# Side-chain replacements at a nanobody interface with a Rhodococcus DUF3263 protein

The target was a DUF3263 domain-containing protein from Rhodococcus, possibly represented by a single domain: MIDITTAIVHFAQKWRHWGGGSDADIFVEFGLTPVQYFRRLEQILVNKHCLHSLGITPTVSAQLQLICQARLACHSTENALAHDDTRLSTR

The starting binder was a 123-residue nanobody (VHH): QVQLQESGGGLVQAGGSLRLSCTASGRISDNYTVGWFRQAPGKDREFVAAIDLLLGSTDNAGSVKGRFTISRDNAKNTVYLQMNSLKPEDTAVYYCAAVRIGGGLGIEDYAYWGQGTQVTVSS

A model of the two together, with the target as the first chain:
């Protein structure tokens, strides 16, 4: 039986060349926000036993980690998003 | 706020080559997908090629596979479309467009668009 951990990694591998999947597809597939999904994926990727059992190479793991970092940065802090519309802060 | 400017369009004979550039002003990071689209007279705008700026992956429409190559400048906010073996059917206005990763990959998902550059292929 495929658990949620395996499904999360499989989806990320499917979309790894295109940013790890769209926000919409992630919600349809998992019922998760992008932040929830990529934080969960990030936690999986630091677990070497999980990566080994799923057959994830170091190269693919590094690519997925870069994707997590990029996607989490795009959605960083809902507080920052709530204020960015009103004050034109530099990044 | 990403502004895109295409350049490199022009008139070229069939069988010739042309390289288009898409230069971003403002902030475009490795967190974007950049695509080229084209619109021939009387036709809908169609996908030509795309590059994922995070990992460098590319995709091309079937009609241009083997002839067009999308690439990026190593250090800069410039994406190129190398067009070889040009045909009269490639005549169109070419647009570059960008979308953040995760925003979707359909033409309707692209948030930023250039003004377009004309490519005319004479027979």
């Amino acid at each position: 039986m495929i658990d949620i951990t395996t499904a999360i990694v499989h989806f990320a591998q499917k979309w790894r060349h295109w940013g790890g999947g769209s926000d919409a597809d992630i919600f349809v597939e998992f019922g998760l926000t992008p932040v929830q999904y990529f934080r969960r994926l990030e936690q999986i990727l630091v677990n070497k036993h999980c990566l080994h059992s799923l057959g994830i190479t170091p190269t693919v793991s590094a690519q997925l980690q870069l994707i997590c970092q990029a996607r989490l940065a795009c959605h960083s802090t809902e507080n920052a998003l709530a204020h960015d519309d009103t004050r034109l802060s530099t990044r | 706020q990403v502004q895109l400017q295409e350049s490199g369009g022009g008139l070229v004979q069939a069988g010739g080559s042309l390289r288009l550039s898409c230069t971003a002003s403002g902030r475009i990071s490795d967190n974007y997908t950049v695509g080229w689209f084209r619109q021939a007279p009387g036709k809908d705008r169609e996908f030509v090629a795309a590059i994922d700026l995070l990992l460098g992956s590319t995709d091309n429409a079937g009609s241009v596979k083997g002839r067009f190559t999308i690439s990026r400048d190593n250090a800069k906010n410039t994406v190129y479309l190398q067009m070889n073996s040009l045909k009269p059917e490639d005549t169109a206005v070419y647009y570059c467009a960008a979308v953040r990763i995760g925003g979707g990959l359909g033409i309707e998902d692209y948030a930023y668009w250039g003004q377009g550059t004309q490519v005319t292929v004479s027979s």

The target site comprised loop residues Arg16, His17, Trp18, Gly19, Gly21 and Ser22, and helical residues Trp15, Asp23, Gln63, Leu66, Ile67, Ala70, Arg71 and Cys74. Numbering is sequential along each chain, without an antibody scheme. All structures and changes in binding were computed, and none was confirmed by measurement. Each design carried two replacements in the binder and was compared with the baseline, the best design up to that point.

## Binder loops around target Trp18 and the helices

The first design, p.Asn31Asp + p.Arg100Trp, changed a CDR1 residue that grazed target Ala70 and a CDR3 residue that formed a salt bridge with target Asp23. Predicted binding worsened sharply. No reliable pose emerged; removing a positive charge and adding a negative one may have been unfavorable near Asp23.

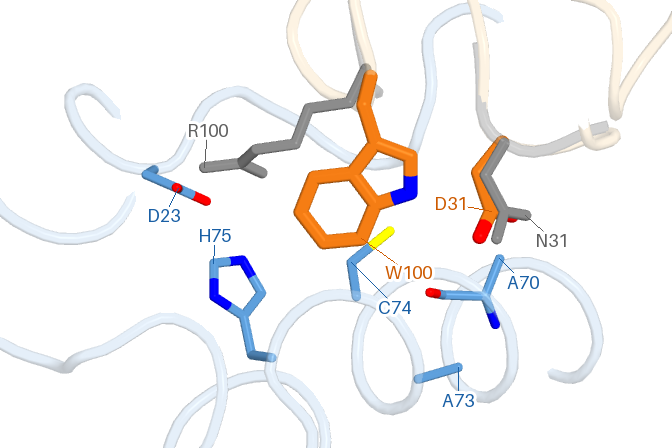
Binder p.Asn31Asp + p.Arg100Trp, overlaid on the earlier pose near target Asp23, Ala70 and Cys74, with old side chains gray, new ones orange and target residues blue. Dashes in these pictures mark polar contacts in a single prediction; a bond that most other predictions lack is treated as absent in the text.

In p.Ile51Pro + p.Ile101Leu, the original residues lightly touched target Trp18 and rested against Gly19 and Arg71, respectively. The predicted interaction suffered greatly. The binder could not be placed with confidence, perhaps because proline distorted the strand entering CDR2 or leucine fitted differently.

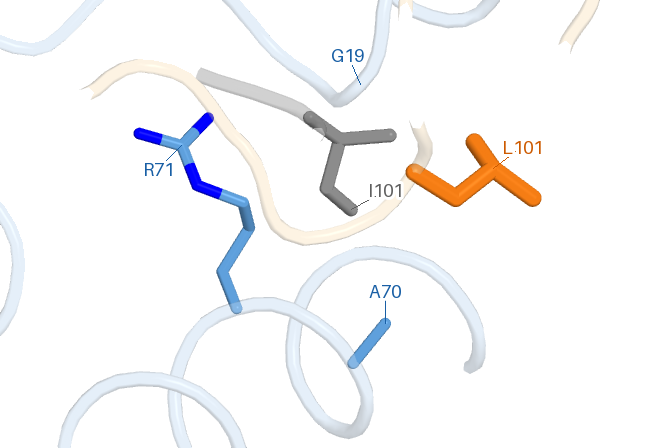
Binder p.Ile101Leu beside target Gly19, Ala70 and Arg71.

The design p.Arg27Lys + p.Thr33Met altered two CDR1 residues: Arg27 had no consistent partner, while Thr33 lay against target Trp18. It was likely a much poorer binder than the baseline. Its pose was uncertain, although methionine may have been too long for the space beside the indole ring.

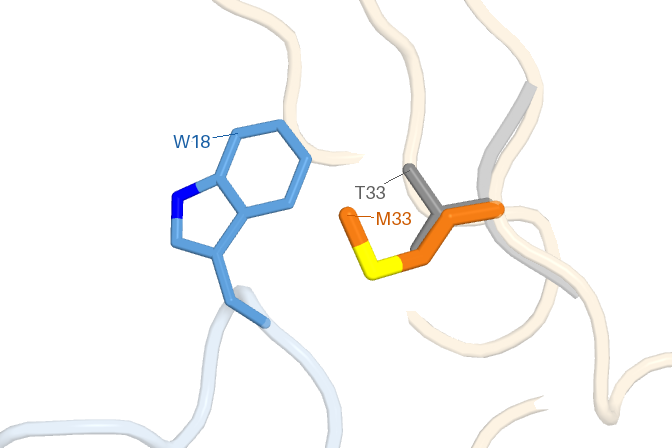
Binder p.Thr33Met, overlaid on the earlier pose beside target Trp18.

Within CDR2, p.Asp52Tyr + p.Ser57Ala replaced a residue contacting target Trp18 and a serine hydrogen-bonded to His17, including its backbone. This reduced predicted binding. Tyr52 and Ala57 still met those partners, but the hydrogen bonds disappeared and the pose shifted. Binder Ile101 reached Ala70, while Thr33, Ala50 and Leu105 lost Trp18, suggesting that tyrosine crowded the ring out of its pocket.

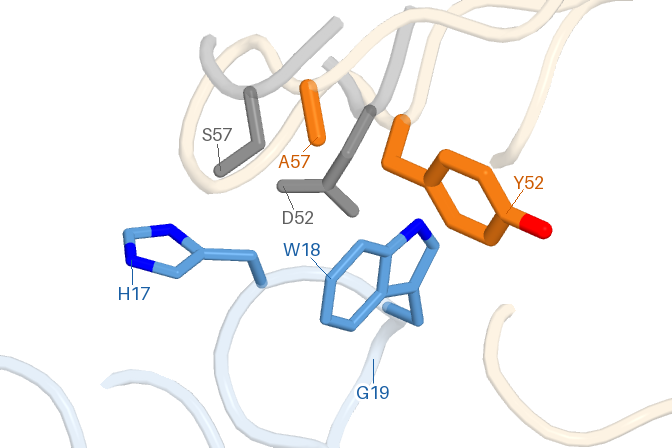
Binder p.Asp52Tyr + p.Ser57Ala beside target His17, Trp18 and Gly19.

The pair p.Arg27Ser + p.Ile101Val shortened both the non-contacting arginine and the isoleucine lying against target Gly19 and Arg71. Relative to the baseline, the predicted outcome was a loss. No dependable pose was found, but valine, one carbon smaller, may have underfilled that contact.

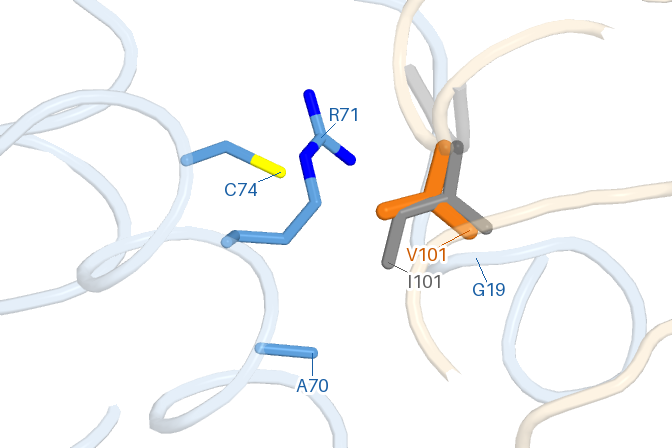
Binder p.Ile101Val beside target Gly19, Ala70 and Arg71.

## CDR3 and its neighbors across the target loop

In p.Gly102Pro + p.Leu105Lys, the glycine had made a backbone-to-backbone hydrogen bond with target Asp23, and the leucine had contacted Trp18. The expected effect on affinity was strongly detrimental. The complex was not modelled convincingly. Proline restricts the backbone and lacks an amide hydrogen, while lysine brings charge to a hydrophobic contact; either could have contributed.

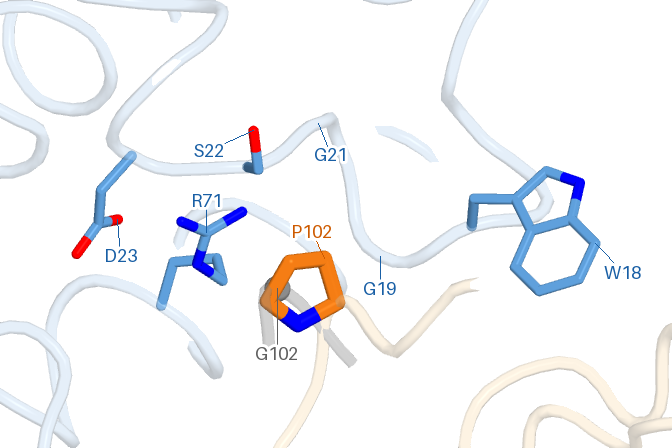
Binder p.Gly102Pro near target Gly21, Ser22 and Asp23.

Both residues changed by p.Asp59Arg + p.Leu105Val bordered target Trp18, from CDR2 and CDR3 respectively. Predicted binding worsened. The placement was unreliable, though a longer, oppositely charged residue and a shorter hydrophobic one could each have disturbed the enclosure of the ring.

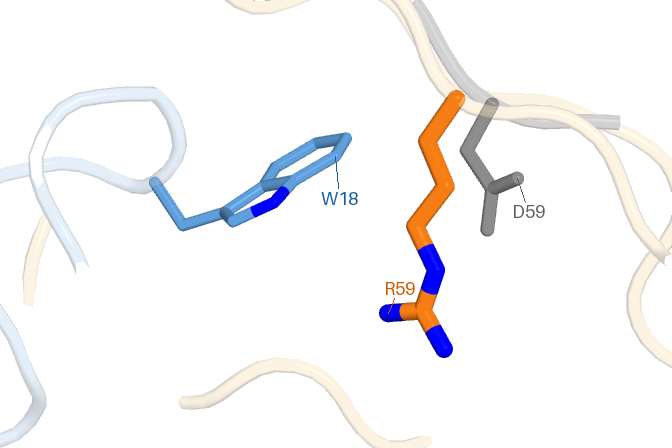
Binder p.Asp59Arg beside target Trp18.

The design p.Asp52Leu + p.Ile101Met changed the aspartate against target Trp18 and the isoleucine against Gly19 and Arg71. The modelled interaction suffered. Both new residues kept the same partners, so the contacts did not explain the decline.

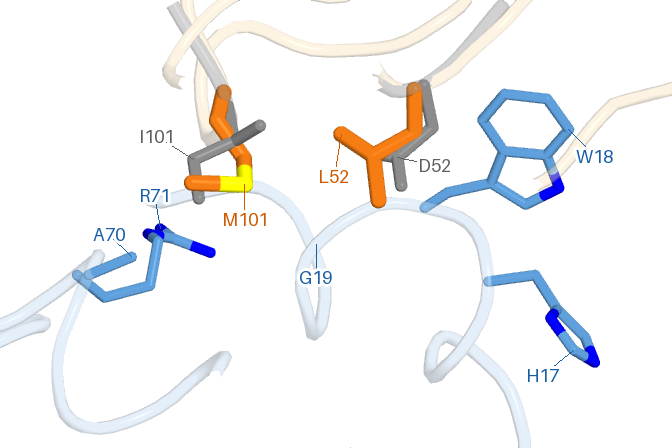
Binder p.Asp52Leu + p.Ile101Met beside target Trp18, Gly19 and Arg71.

With p.Arg100Lys + p.Ile101Asp, the salt bridge to target Asp23 and the adjoining contact with Gly19 and Arg71 were altered together. This was likely a far poorer binder than the baseline. No credible pose resulted. Lysine preserved the charge, but burying a carboxylate in place of isoleucine may have been costly, even near Arg71.

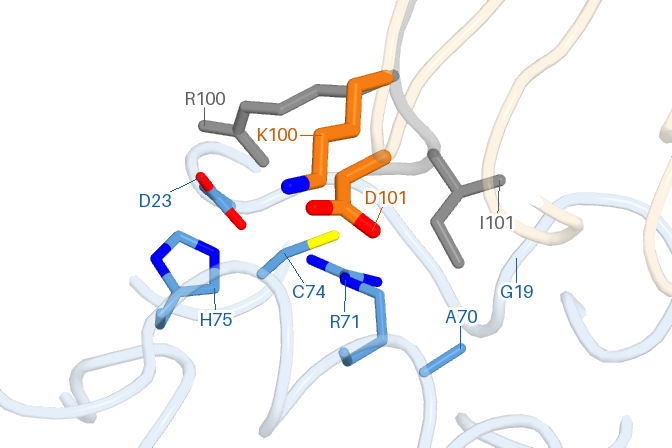
Binder p.Arg100Lys + p.Ile101Asp, overlaid on the earlier pose near target Gly19, Asp23 and Arg71.

In p.Ile101Met + p.Gly106Leu, the same isoleucine was replaced alongside a glycine with no steady target contact. The pair greatly reduced predicted binding. The pose was unresolved, whereas Met101 had been accommodated earlier, hinting that Gly106 helped CDR3 adopt its shape.

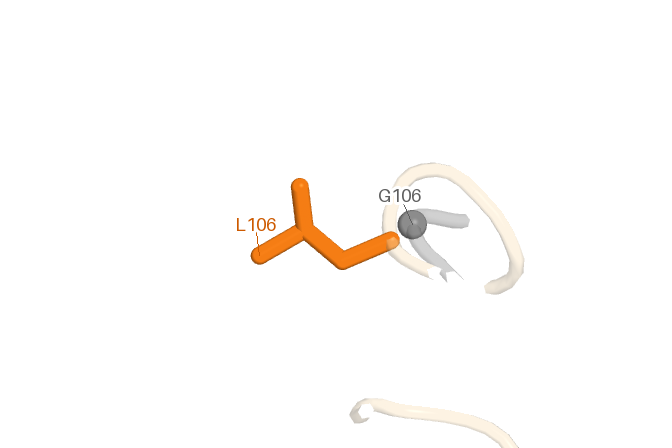
Binder p.Gly106Leu, overlaid on the earlier pose, with no target residue near enough to draw.

## CDR2 and CDR3 along target His17 to Ser22

The design p.Asp52Ser + p.Gly103Arg changed the aspartate beside target Trp18 and a CDR3 glycine lacking a regular partner. Against the baseline, the predicted outcome was a gain, and both replacements were carried forward. Ser52 retained Trp18, and Arg103 brushed Ser22. A small, neutral residue may have suited the indole better, or the added positive charge may have helped near Asp23; the effects were not separated.

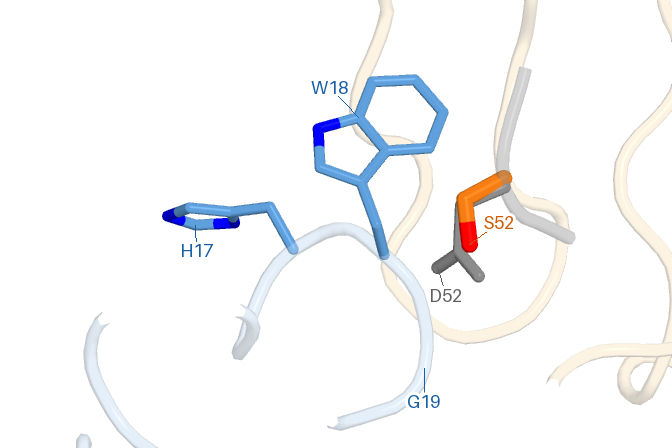
Binder p.Asp52Ser beside target His17, Trp18 and Gly19.

On this new baseline, p.Ser57Arg + p.Ile101Leu replaced the serine hydrogen-bonded to target His17 and the isoleucine against Gly19 and Arg71. The expected effect on affinity was severely detrimental. Arg57 lay across His17 and Trp18 without those bonds, and Leu101 lost Arg71, although binder Asn31 settled against Ala70. Crowding at 57 and a poorer fit at 101 were both plausible.

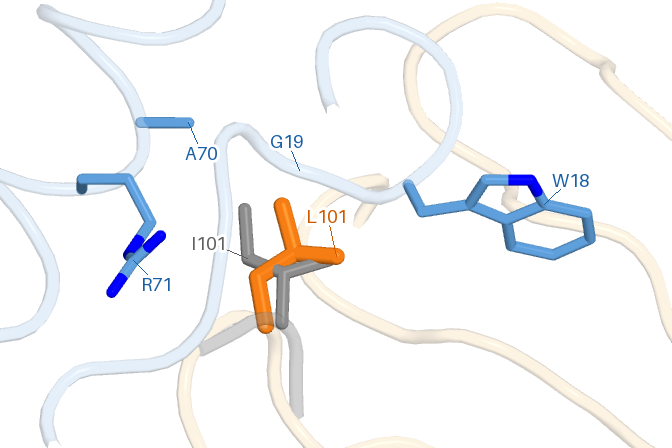
Binder p.Ile101Leu beside target Gly19, Ala70 and Arg71.

The pair p.Ser52Met + p.Gly104Leu enlarged residues that contacted target Trp18 and skimmed Ser22, respectively. Predicted binding worsened markedly. Met52 additionally reached His17, Leu104 pressed against Ser22, and binder Ile101 exchanged Gly19 for Ala70. The extra bulk may have displaced CDR3 from the target loop.

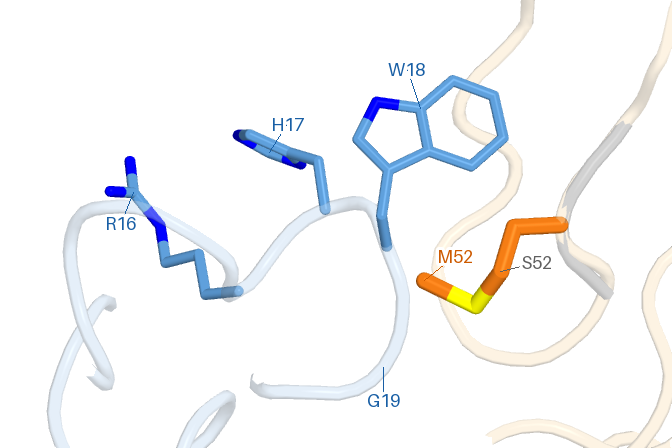
Binder p.Ser52Met beside target His17, Trp18 and Gly19, with the earlier binder overlaid on the new pose.

## The surface facing target His17 and Trp18

In p.Thr33Ile + p.Ser57Gly, the threonine had flanked target Trp18 and the serine had hydrogen-bonded to His17. The predicted interaction benefited, and this design became the baseline. Ile33 kept Trp18, while Gly57 only grazed His17 and Trp18. Binder Leu55 gained Ile67, whereas Leu54 lost Ala70 and Leu105 lost Trp18. Isoleucine, branched like threonine but nonpolar, may have suited the indole well enough to offset the missing serine bonds.

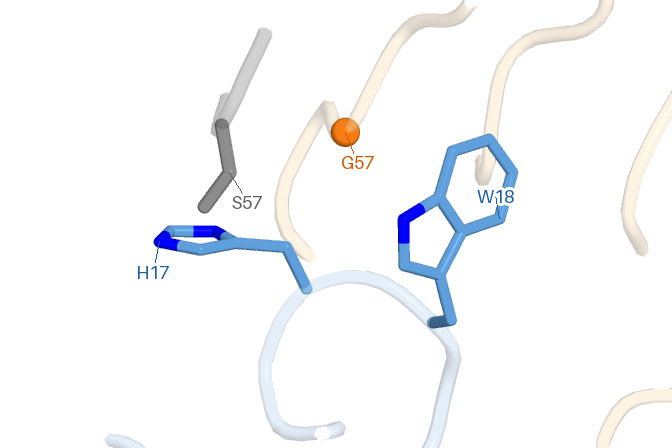
Binder p.Ser57Gly beside target His17 and Trp18.

The design p.Ile33Phe + p.Gly57Lys enlarged those same two neighbors of target Trp18. It was likely a much weaker binder than the baseline. Phe33 contacted Trp18 and Lys57 lay against both His17 and Trp18; binder Leu105 regained the ring, but Ala50 lost it. The pocket was probably overfilled.

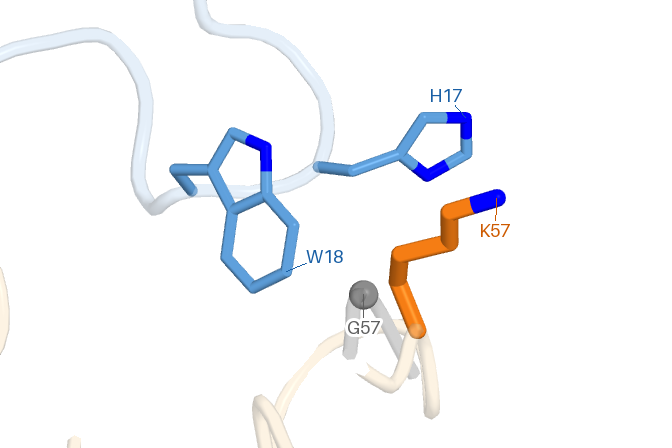
Binder p.Gly57Lys beside target His17 and Trp18.

With p.Ile33Tyr + p.Gly102His, rings replaced the isoleucine against target Trp18 and the glycine whose backbone bonded to Asp23. This substantially reduced predicted binding. No trustworthy pose remained, possibly because these close contacts left little room for rings.

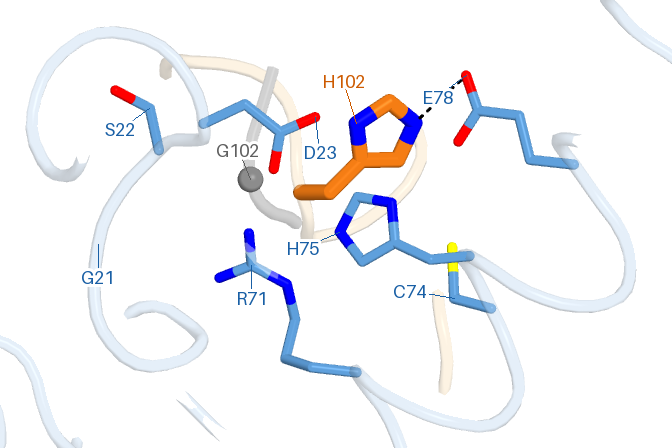
Binder p.Gly102His near target Ser22, Asp23 and Arg71.

The pair p.Asn31Ser + p.Gly57Ser changed residues in slight contact with target Ala70 and with His17 and Trp18, respectively. The computed binding outcome was a gain over the baseline, and both were retained. Ser31 lightly touched Ala70 and Cys74, while Ser57 recovered its bonds to His17, apparently taking over a backbone bond from binder Ser52. Binder Leu54 regained Ala70 and Leu105 regained Trp18, although Leu55 lost Ile67. Restored hydrogen bonding plausibly helped, but Ser31 may also have contributed.

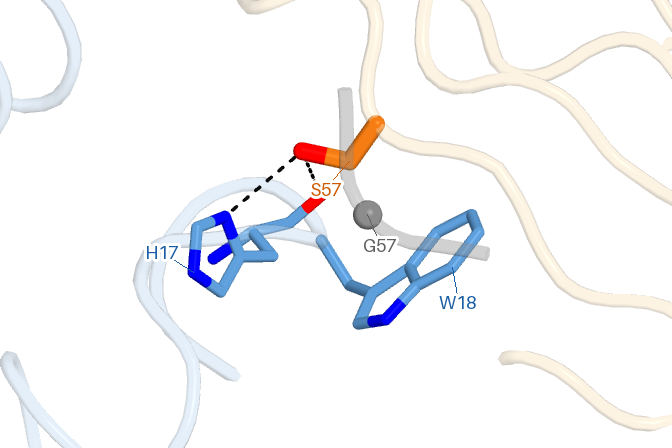
Binder p.Gly57Ser beside target His17 and Trp18.

In p.Ser52Asp + p.Ile101Met, the original aspartate returned beside target Trp18, and the isoleucine against Gly19 and Arg71 was exchanged. The expected effect on affinity was highly detrimental. Asp52 contacted His17 and Trp18, Met101 lost Arg71, and binder Ser57 lost its bond to the His17 backbone. The carboxylate may have disturbed that bond, though methionine could share responsibility.

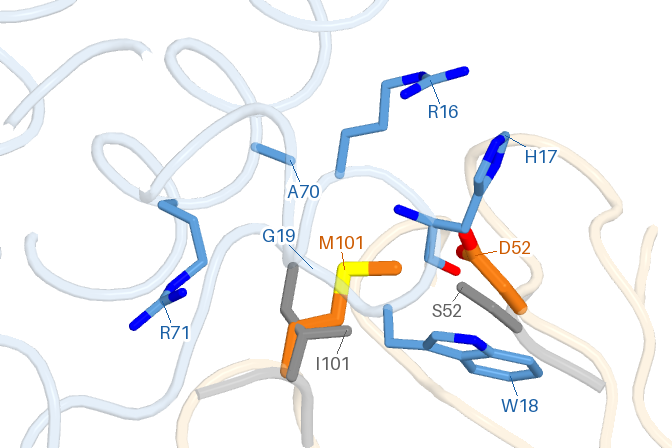
Binder p.Ser52Asp + p.Ile101Met beside target His17, Trp18, Gly19 and Arg71.

The design p.Leu55Met + p.Ser57Asn replaced a leucine resting on target Gln63 and the serine bonded to His17. Predicted binding worsened. Met55 additionally reached His17 and Ile67, while Asn57 contacted His17 and Trp18 without hydrogen bonding. The broader contact apparently did not compensate for losing the compact hydroxyl.

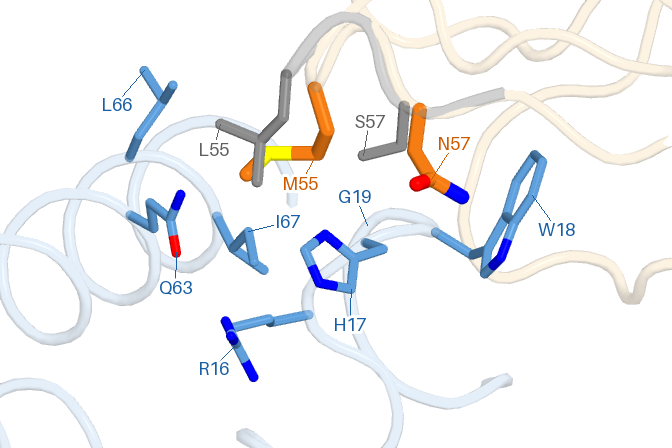
Binder p.Leu55Met + p.Ser57Asn beside target His17, Trp18, Gln63 and Ile67.

## The resulting interface

The best design overall carried p.Asn31Ser + p.Thr33Ile + p.Asp52Ser + p.Gly103Arg: QVQLQESGGGLVQAGGSLRLSCTASGRISDSYIVGWFRQAPGKDREFVAAISLLLGSTDNAGSVKGRFTISRDNAKNTVYLQMNSLKPEDTAVYYCAAVRIGRGLGIEDYAYWGQGTQVTVSS

It was predicted to bind far better than the starting nanobody, with a confidently modelled interface.

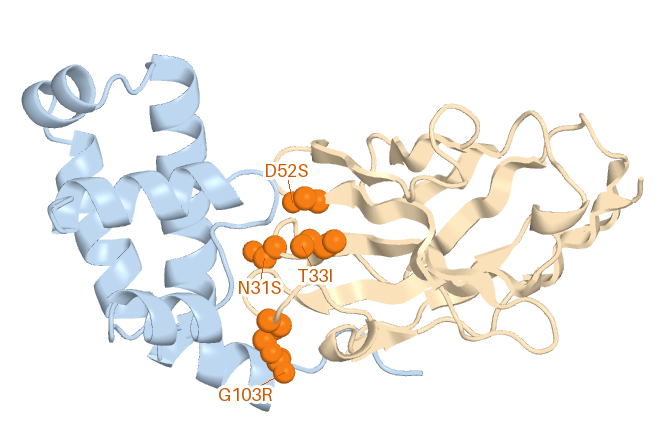
The final complex, with the target pale blue, the binder pale orange and side chains differing from the start as orange spheres.

Because replacements came in pairs, preferences at individual positions remained inferences. The predictions favored enclosing target Trp18 with binder Ile33, Ala50, Ser52, Asp59 and Leu105, using a branched aliphatic residue at 33 and a small, neutral one at 52. Serine at 57 supplied hydrogen bonds to target His17, although glycine was tolerated. Binder Leu54 covered target Leu66, Ile67 and Ala70, with Leu55 against Gln63.

In CDR3, the predictions favored isoleucine at 101 against target Gly19 and Arg71, and glycine at 102 for the backbone bond to Asp23. Arginine persisted at 100, although it ended against target Cys74 rather than in its initial salt bridge. Binder Ser31 and Arg103 accompanied predicted gains while making only light contacts. The models argued against aromatic or long side chains at 33, 52 and 57, proline at 51 or 102, bulk at glycines 102, 104 and 106, and the tested substitutes for Ile101 and Leu105.